Designing a nanobody against the pilus assembly protein PilZ

The surface that this nanobody covered on PilZ, a pilus assembly protein from Chromatiales, ran from the end of a helix through a largely hydrophobic loop and across neighbouring strands. A glycine-containing loop and the C-terminal tail also contributed.

Target sequence: MAAGGGLGGGMIHHNIPDKDTLYKSYMPFVKNGGLFIPGHTHIPMGKEIFLTLTLMGSAERLAVASKVVWVTPQGAQSGKTAGIGVQFGRMDQGRTRKQIETYLAGALEKETPTYTM

Starting nanobody: QVQLVESGGGMVQPGGSLRLSCAASGFTVSEAFMSWVRRAPGKGPEWVSTINPNNGDTNYADSVKGRFTISRDNAKNTLYLQMNSLKPEDTALYYCAAYDPSYLSRHWGQGTQVTVSS

Every structure and outcome here was computed rather than measured, with each swap judged by how the predicted interface responded. Residues are numbered sequentially along each chain, not by an antibody scheme.

In the starting model, the target's Phe29 lay among binder side chains from the framework and all three CDRs, while the target's Trp70 met all three CDRs. Each round made one swap in the baseline, the best design up to that point, and a swap was carried forward only if it ranked higher.

Round 1. Leu104Tyr changed a CDR3 residue that rested against the target's Lys24 and Phe36. Predicted affinity was higher, and the swap entered the baseline. Tyrosine kept both contacts and also reached the target's Ser25 and Thr81, although binder Ser102 lost a hydrogen bond to target Thr72. The longer, flat side chain probably covered more of the surface between helix and loop.

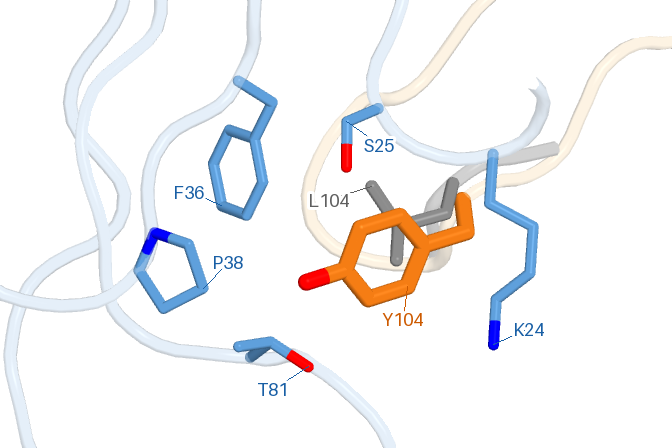
Leu104Tyr, with the old side chain in gray, the new one in orange, and target Lys24, Ser25, Phe36, Pro38 and Thr81 in blue. Here and below, any dashes link polar atoms that lie close in one sampled model; the description keeps to bonds found in a majority of the models.

Round 2. Arg106Tyr replaced a CDR3 arginine that hydrogen-bonded to the target's Tyr23 and Tyr26 and formed a salt bridge with its Glu111. The variant ranked lower. Tyrosine lay against target Tyr23, Pro28 and Phe29 and kept the bond to the Tyr26 backbone, but lost the salt bridge and the bonds to Tyr23. A ring seemed a poor substitute for a flexible, positive donor beside backbone carbonyls.

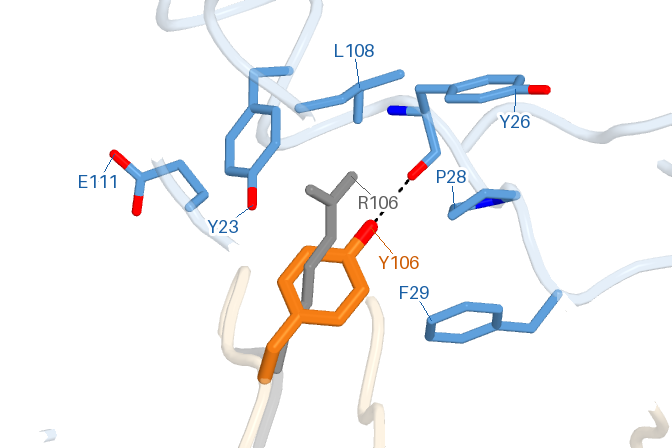
Arg106Tyr beside target Tyr23, Tyr26, Pro28, Phe29 and Glu111.

Round 3. Phe33His altered a CDR1 ring that touched the target's Met27, Val30 and Trp70. Predicted binding was greatly reduced. The nanobody could no longer be placed reliably, so no new contacts could be read. Histidine is smaller and more polar, and plausibly matched these hydrophobic neighbours badly.

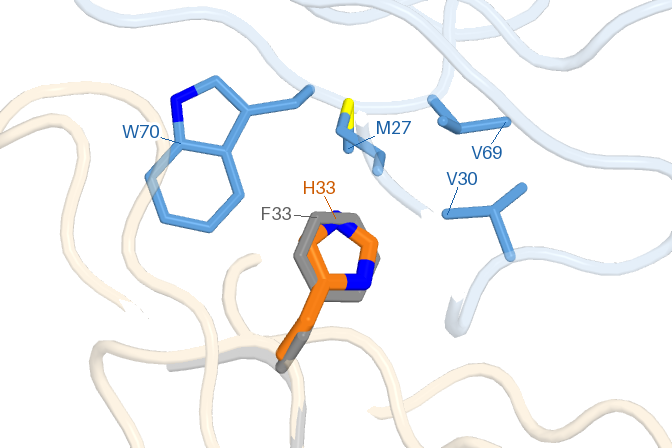
Phe33His with target Met27, Val30, Val69 and Trp70.

Round 4. Ser102Asn enlarged a CDR3 serine that sat against the target's Thr72 and Lys80 and shared a backbone-to-backbone hydrogen bond with its Thr81. This design came out far behind in the prediction. The modelled complex was too uncertain to interpret, but a close backbone pairing may have left little room for a larger side chain.

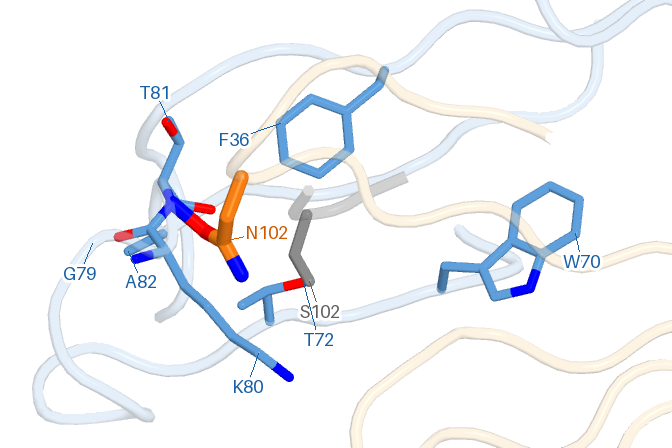
Ser102Asn near target Thr72, Lys80 and Thr81.

Round 5. Tyr104Ile exchanged the CDR3 tyrosine that spanned the target's Lys24, Ser25, Phe36 and Thr81. The swap was predicted to be harmful, so tyrosine stayed. Of those partners, isoleucine reached only Lys24. Together with the leucine result, this suggested that hydrophobicity alone was insufficient and that the reach of the ring mattered.

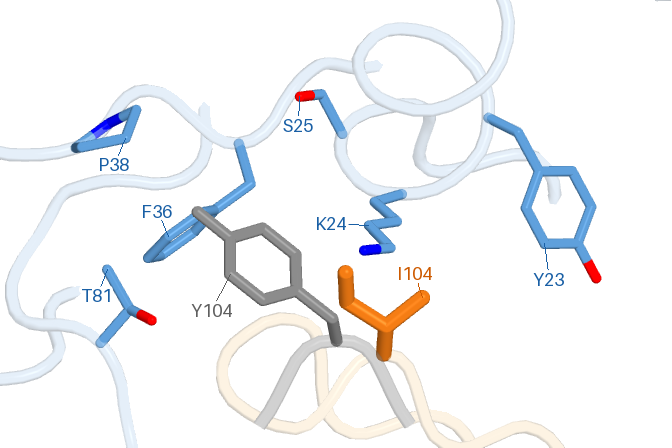
Tyr104Ile alongside target Lys24, Ser25, Phe36 and Thr81.

Round 6. Arg106Lys returned to the CDR3 arginine that engaged the target's Tyr23, Tyr26 and Glu111. Predicted binding was essentially unchanged, and the baseline kept arginine. Lysine bonded to the backbones of target Tyr23 and Tyr26 and touched Pro28, without the salt bridge. That bridge therefore looked dispensable, while a positive group serving both backbone sites seemed more important.

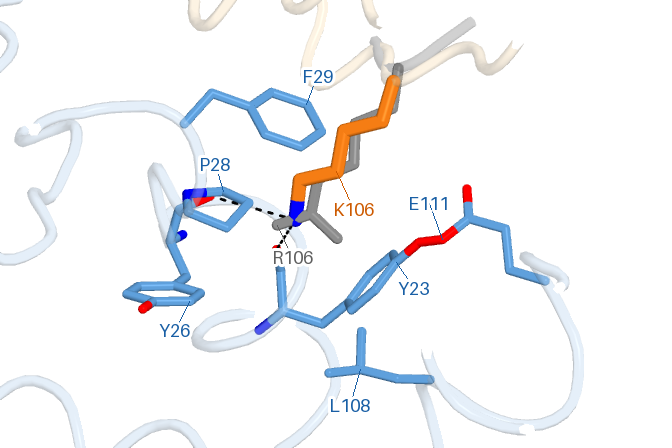
Arg106Lys with target Tyr23, Tyr26, Pro28 and Glu111.

Round 7. Glu31Arg reversed the charge of a CDR1 residue that only grazed the target's Trp70. The design ranked about level with the baseline and was not kept. Arginine merely brushed target Trp70 and Gln77, so the position was probably too peripheral for its charge to count.

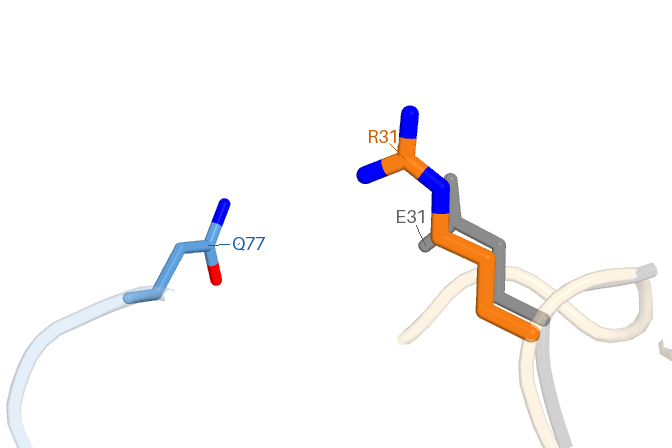
Glu31Arg and the target's Gln77.

Round 8. Pro53Met put a flexible side chain in place of a CDR2 proline that leaned on the target's Trp70. It was predicted to be harmless, with no gain to carry forward. Methionine found no consistent partner, and binder Asp100 also left target Trp70. New contacts may have compensated, including a salt bridge from binder Glu31 to target Lys80 and a hydrogen bond from binder Asn54 to the target's Val71 backbone.

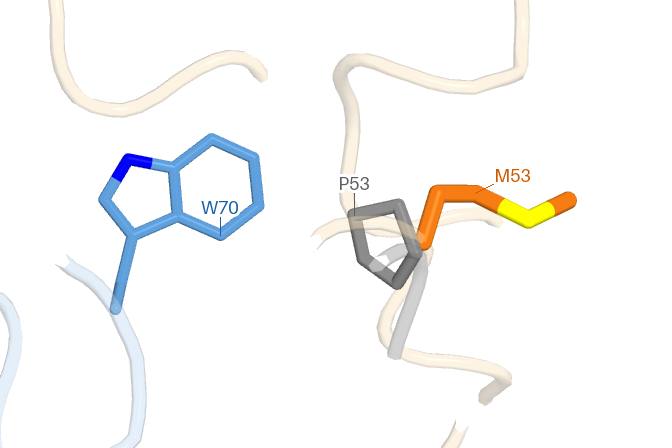
Pro53Met next to the target's Trp70.

Round 9. Ser35Tyr enlarged a small CDR1 residue in contact with the target's Phe29. Predicted affinity was much higher, and this became the baseline. Tyrosine still met target Phe29, which now also touched binder Phe33 and no longer binder Val37. Phe33 gave up target Met27 and Val30, while binder Arg39 and Ser102 gained hydrogen bonds to target Thr112 and Thr72, respectively. The ring probably filled space around the target's phenylalanine that serine had left open.

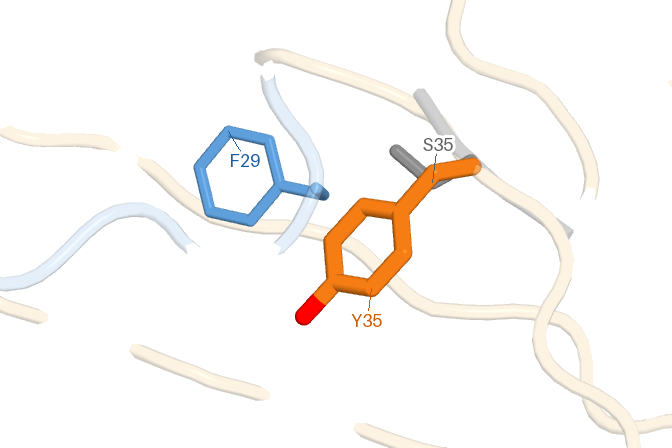
Ser35Tyr beside the target's Phe29.

Round 10. Tyr99Phe removed the hydroxyl from a CDR3 residue that hydrogen-bonded to the target's Lys24 backbone and lay against its Met27 and Phe29. Predicted binding was reduced. Phenylalanine preserved both nonpolar contacts but could not make the hydrogen bond, which was the likely cost.

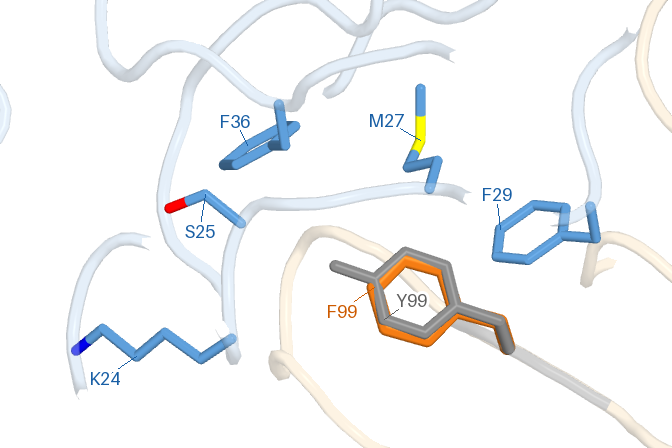
Tyr99Phe among target Lys24, Met27 and Phe29.

Round 11. Asn52Phe replaced a CDR2 asparagine that hydrogen-bonded to the backbone of the target's Val69. The variant came out ahead in the prediction and became the baseline. Phenylalanine traded that bond for packing against target Val30 and Val69, and binder Phe33 picked up target Met27, Val30 and Val69. A more continuous hydrophobic cluster apparently outweighed the lost bond and a few contacts shed elsewhere.

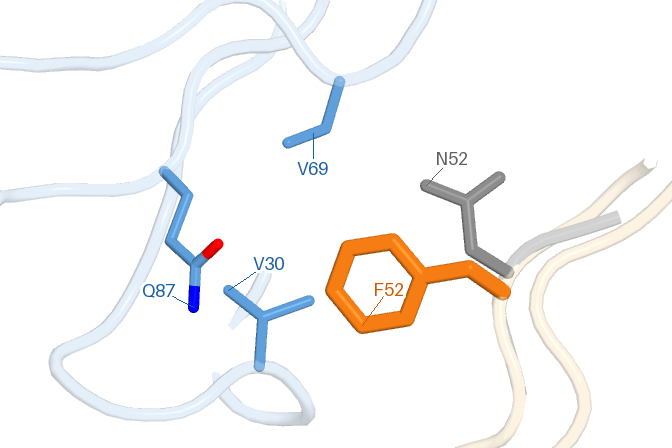
Asn52Phe with target Val30, Val69 and Gln87.

Round 12. Tyr99Arg placed a positive charge where the CDR3 tyrosine met the target's Met27, Phe29 and Lys24 backbone. The design ranked far lower. Arginine still touched target Phe29, but left Met27 and bonded to the Tyr26 backbone instead, while several CDR2 contacts disappeared. A charged group was probably costly in such nonpolar surroundings.

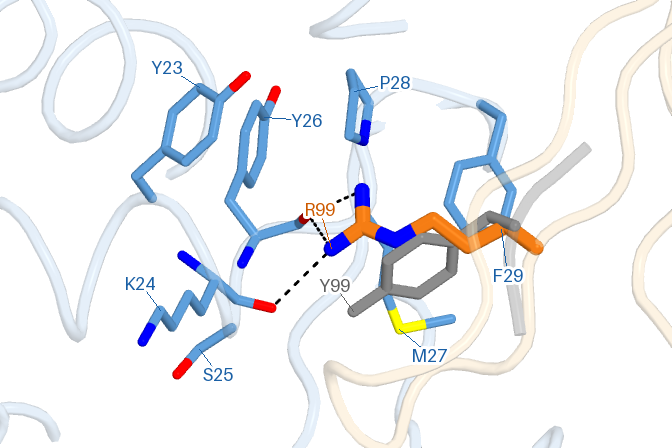
Tyr99Arg near target Lys24, Tyr26, Met27 and Phe29.

Round 13. Pro53Met was applied to a baseline now carrying Tyr35 and Phe52, with the CDR2 proline still against the target's Trp70. Predicted affinity was much lower. Methionine maintained that contact, but binder Tyr35 lost a hydrogen bond it had by then formed to the target's Met117 backbone. These small changes did not fully explain the drop. Proline's rigidity may have mattered more beside Phe52, and the contrast with round 8 showed that a swap's predicted effect could depend on its background.

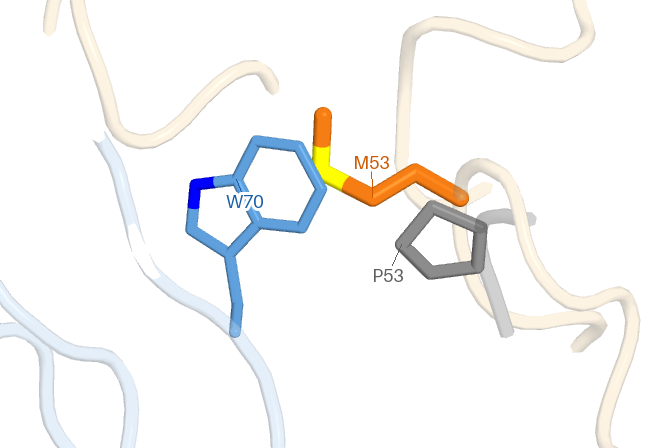
Pro53Met shown with target Trp70.

Round 14. Phe33Tyr added a hydroxyl to the CDR1 ring now surrounded by the target's Met27, Phe29, Val30, Val69 and Trp70. The swap was predicted to be very harmful. Tyrosine retained all those neighbours and even bonded to the target's Val69 backbone, so the contacts offered no explanation. Burying a polar group may have cost more than the bond repaid.

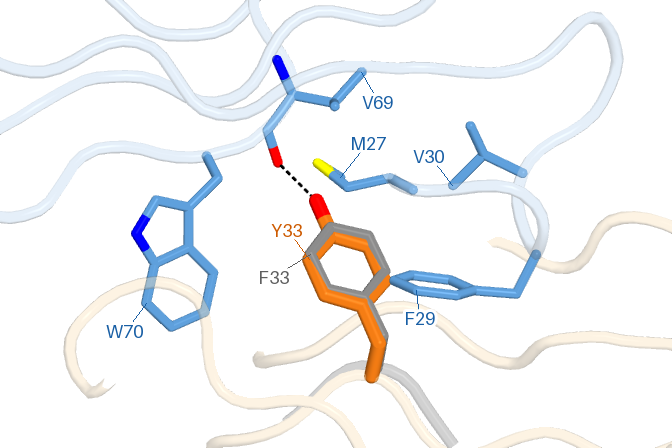
Phe33Tyr amid target Met27, Phe29, Val30, Val69 and Trp70.

Round 15. Tyr99Glu brought a negative charge to the CDR3 site that contacted the target's Lys24 backbone, Met27 and Phe29. Predicted binding was sharply reduced. Of these, glutamate held only Phe29, and binder Tyr35 and Trp47 lost contacts with target Met117. With phenylalanine and both charges ranking lower, the site appeared to need both ring and hydroxyl.

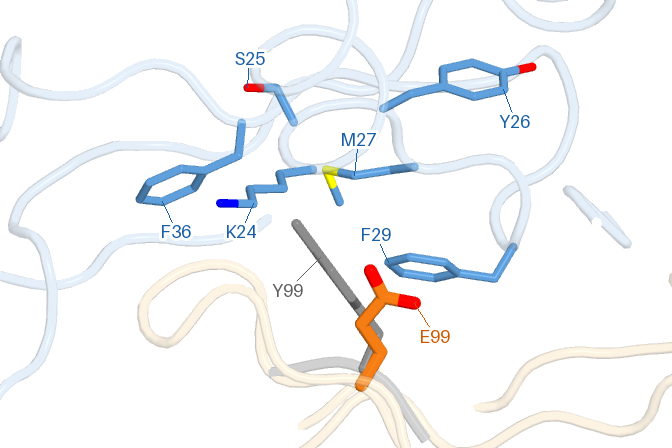
Tyr99Glu beside target Lys24, Met27 and Phe29.

Round 16. Tyr103Phe took the hydroxyl off a CDR3 residue that hydrogen-bonded to the target's Gln77 and rested on its Gly79 and Lys80. Predicted affinity was about the same, and tyrosine remained. Phenylalanine kept the packing without the bond. Unlike the hydroxyl of binder Tyr99, this one seemed to add little, perhaps because water could readily replace it.

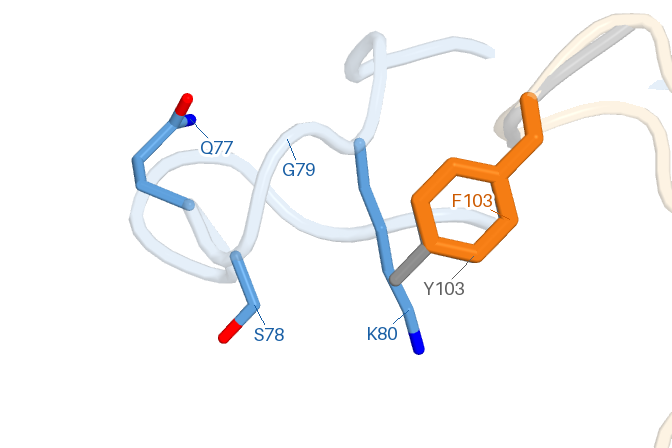
Tyr103Phe along target Gln77, Ser78, Gly79 and Lys80.

Round 17. Tyr35Trp changed the CDR1 tyrosine that touched the target's Phe29 and Met117 and bonded to the latter's backbone. The variant fell far behind in the prediction. The nanobody docked differently, with the tryptophan against target Trp70. A space that suited tyrosine better than serine probably could not hold a double ring.

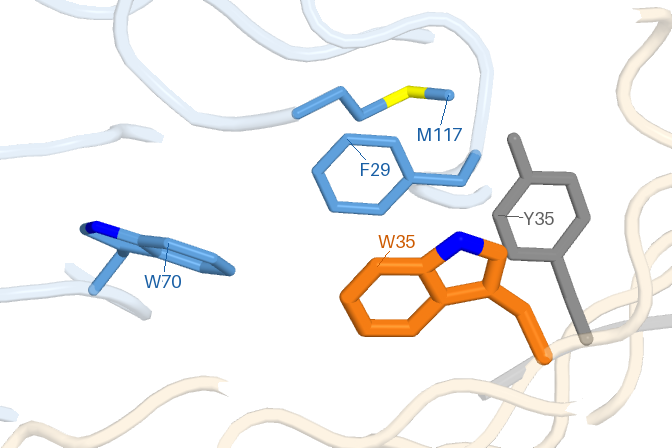
Tyr35Trp with target Phe29, Trp70 and Met117.

Round 18. Phe33Trp widened the CDR1 ring lying among the target's Met27, Phe29, Val30, Val69 and Trp70. It ranked much lower. Tryptophan touched the same residues, but binder Tyr35 and Val37 lost target Met117, while binder Arg39 and Trp108 gained contacts earlier in the target's tail. The extra bulk may have shifted the neighbouring packing.

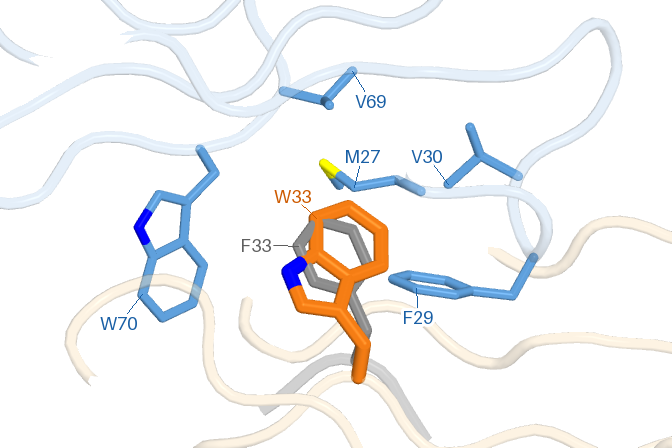
Phe33Trp among target Met27, Phe29, Val30, Val69 and Trp70.

Round 19. Tyr103Ile put a branched side chain where the CDR3 tyrosine met the target's Gln77, Gly79 and Lys80. Predicted binding was effectively unchanged, and the baseline stood. Isoleucine touched only target Lys80, suggesting that neither the hydroxyl nor the ring was essential here.

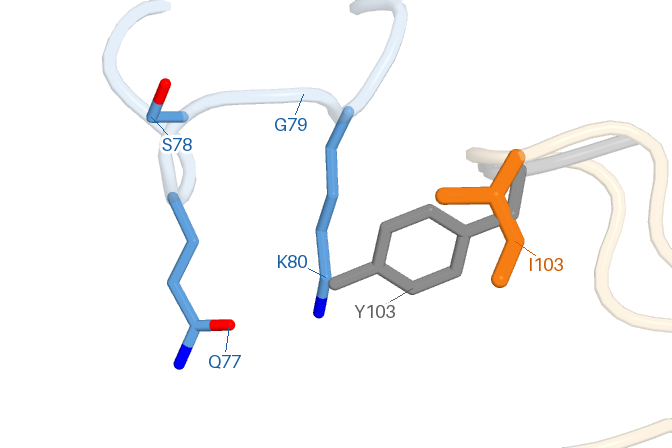
Tyr103Ile beside target Gln77, Ser78, Gly79 and Lys80.

The best design overall came from round 11 and combined Ser35Tyr, Asn52Phe and Leu104Tyr. It ranked far higher than the starting nanobody, with a confidently predicted interface.

Final nanobody: QVQLVESGGGMVQPGGSLRLSCAASGFTVSEAFMYWVRRAPGKGPEWVSTIFPNNGDTNYADSVKGRFTISRDNAKNTLYLQMNSLKPEDTALYYCAAYDPSYYSRHWGQGTQVTVSS

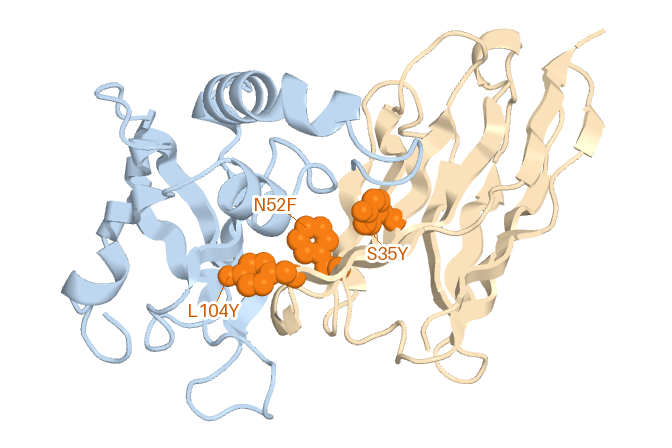
The whole final complex, with the target in pale blue, the binder in pale orange and the side chains changed by Ser35Tyr, Asn52Phe and Leu104Tyr as orange spheres.

The predictions favored a binder that covered the target's Met27, Phe29, Val30, Val69 and Trp70 with closely fitted aromatic rings. That meant phenylalanine at binder positions 33 and 52, and tyrosine at 35 and 99, where hydrogen bonds reached the target's backbone at Met117 and Lys24. Around this core, they favored tyrosine at 104 for its reach, arginine or lysine at 106 for the backbone of target Tyr23 and Tyr26, a small serine at 102 and, in the final background, proline at 53. Binder positions 31 and 103 tolerated the swaps tried.

The changes to avoid, by the same predictions, were tryptophan at 33 or 35, a more polar ring at 33, a charge or a missing hydroxyl at 99, asparagine at 102, a shorter aliphatic side chain at 104 and tyrosine at 106. Added bulk seemed to help only where there was space to fill.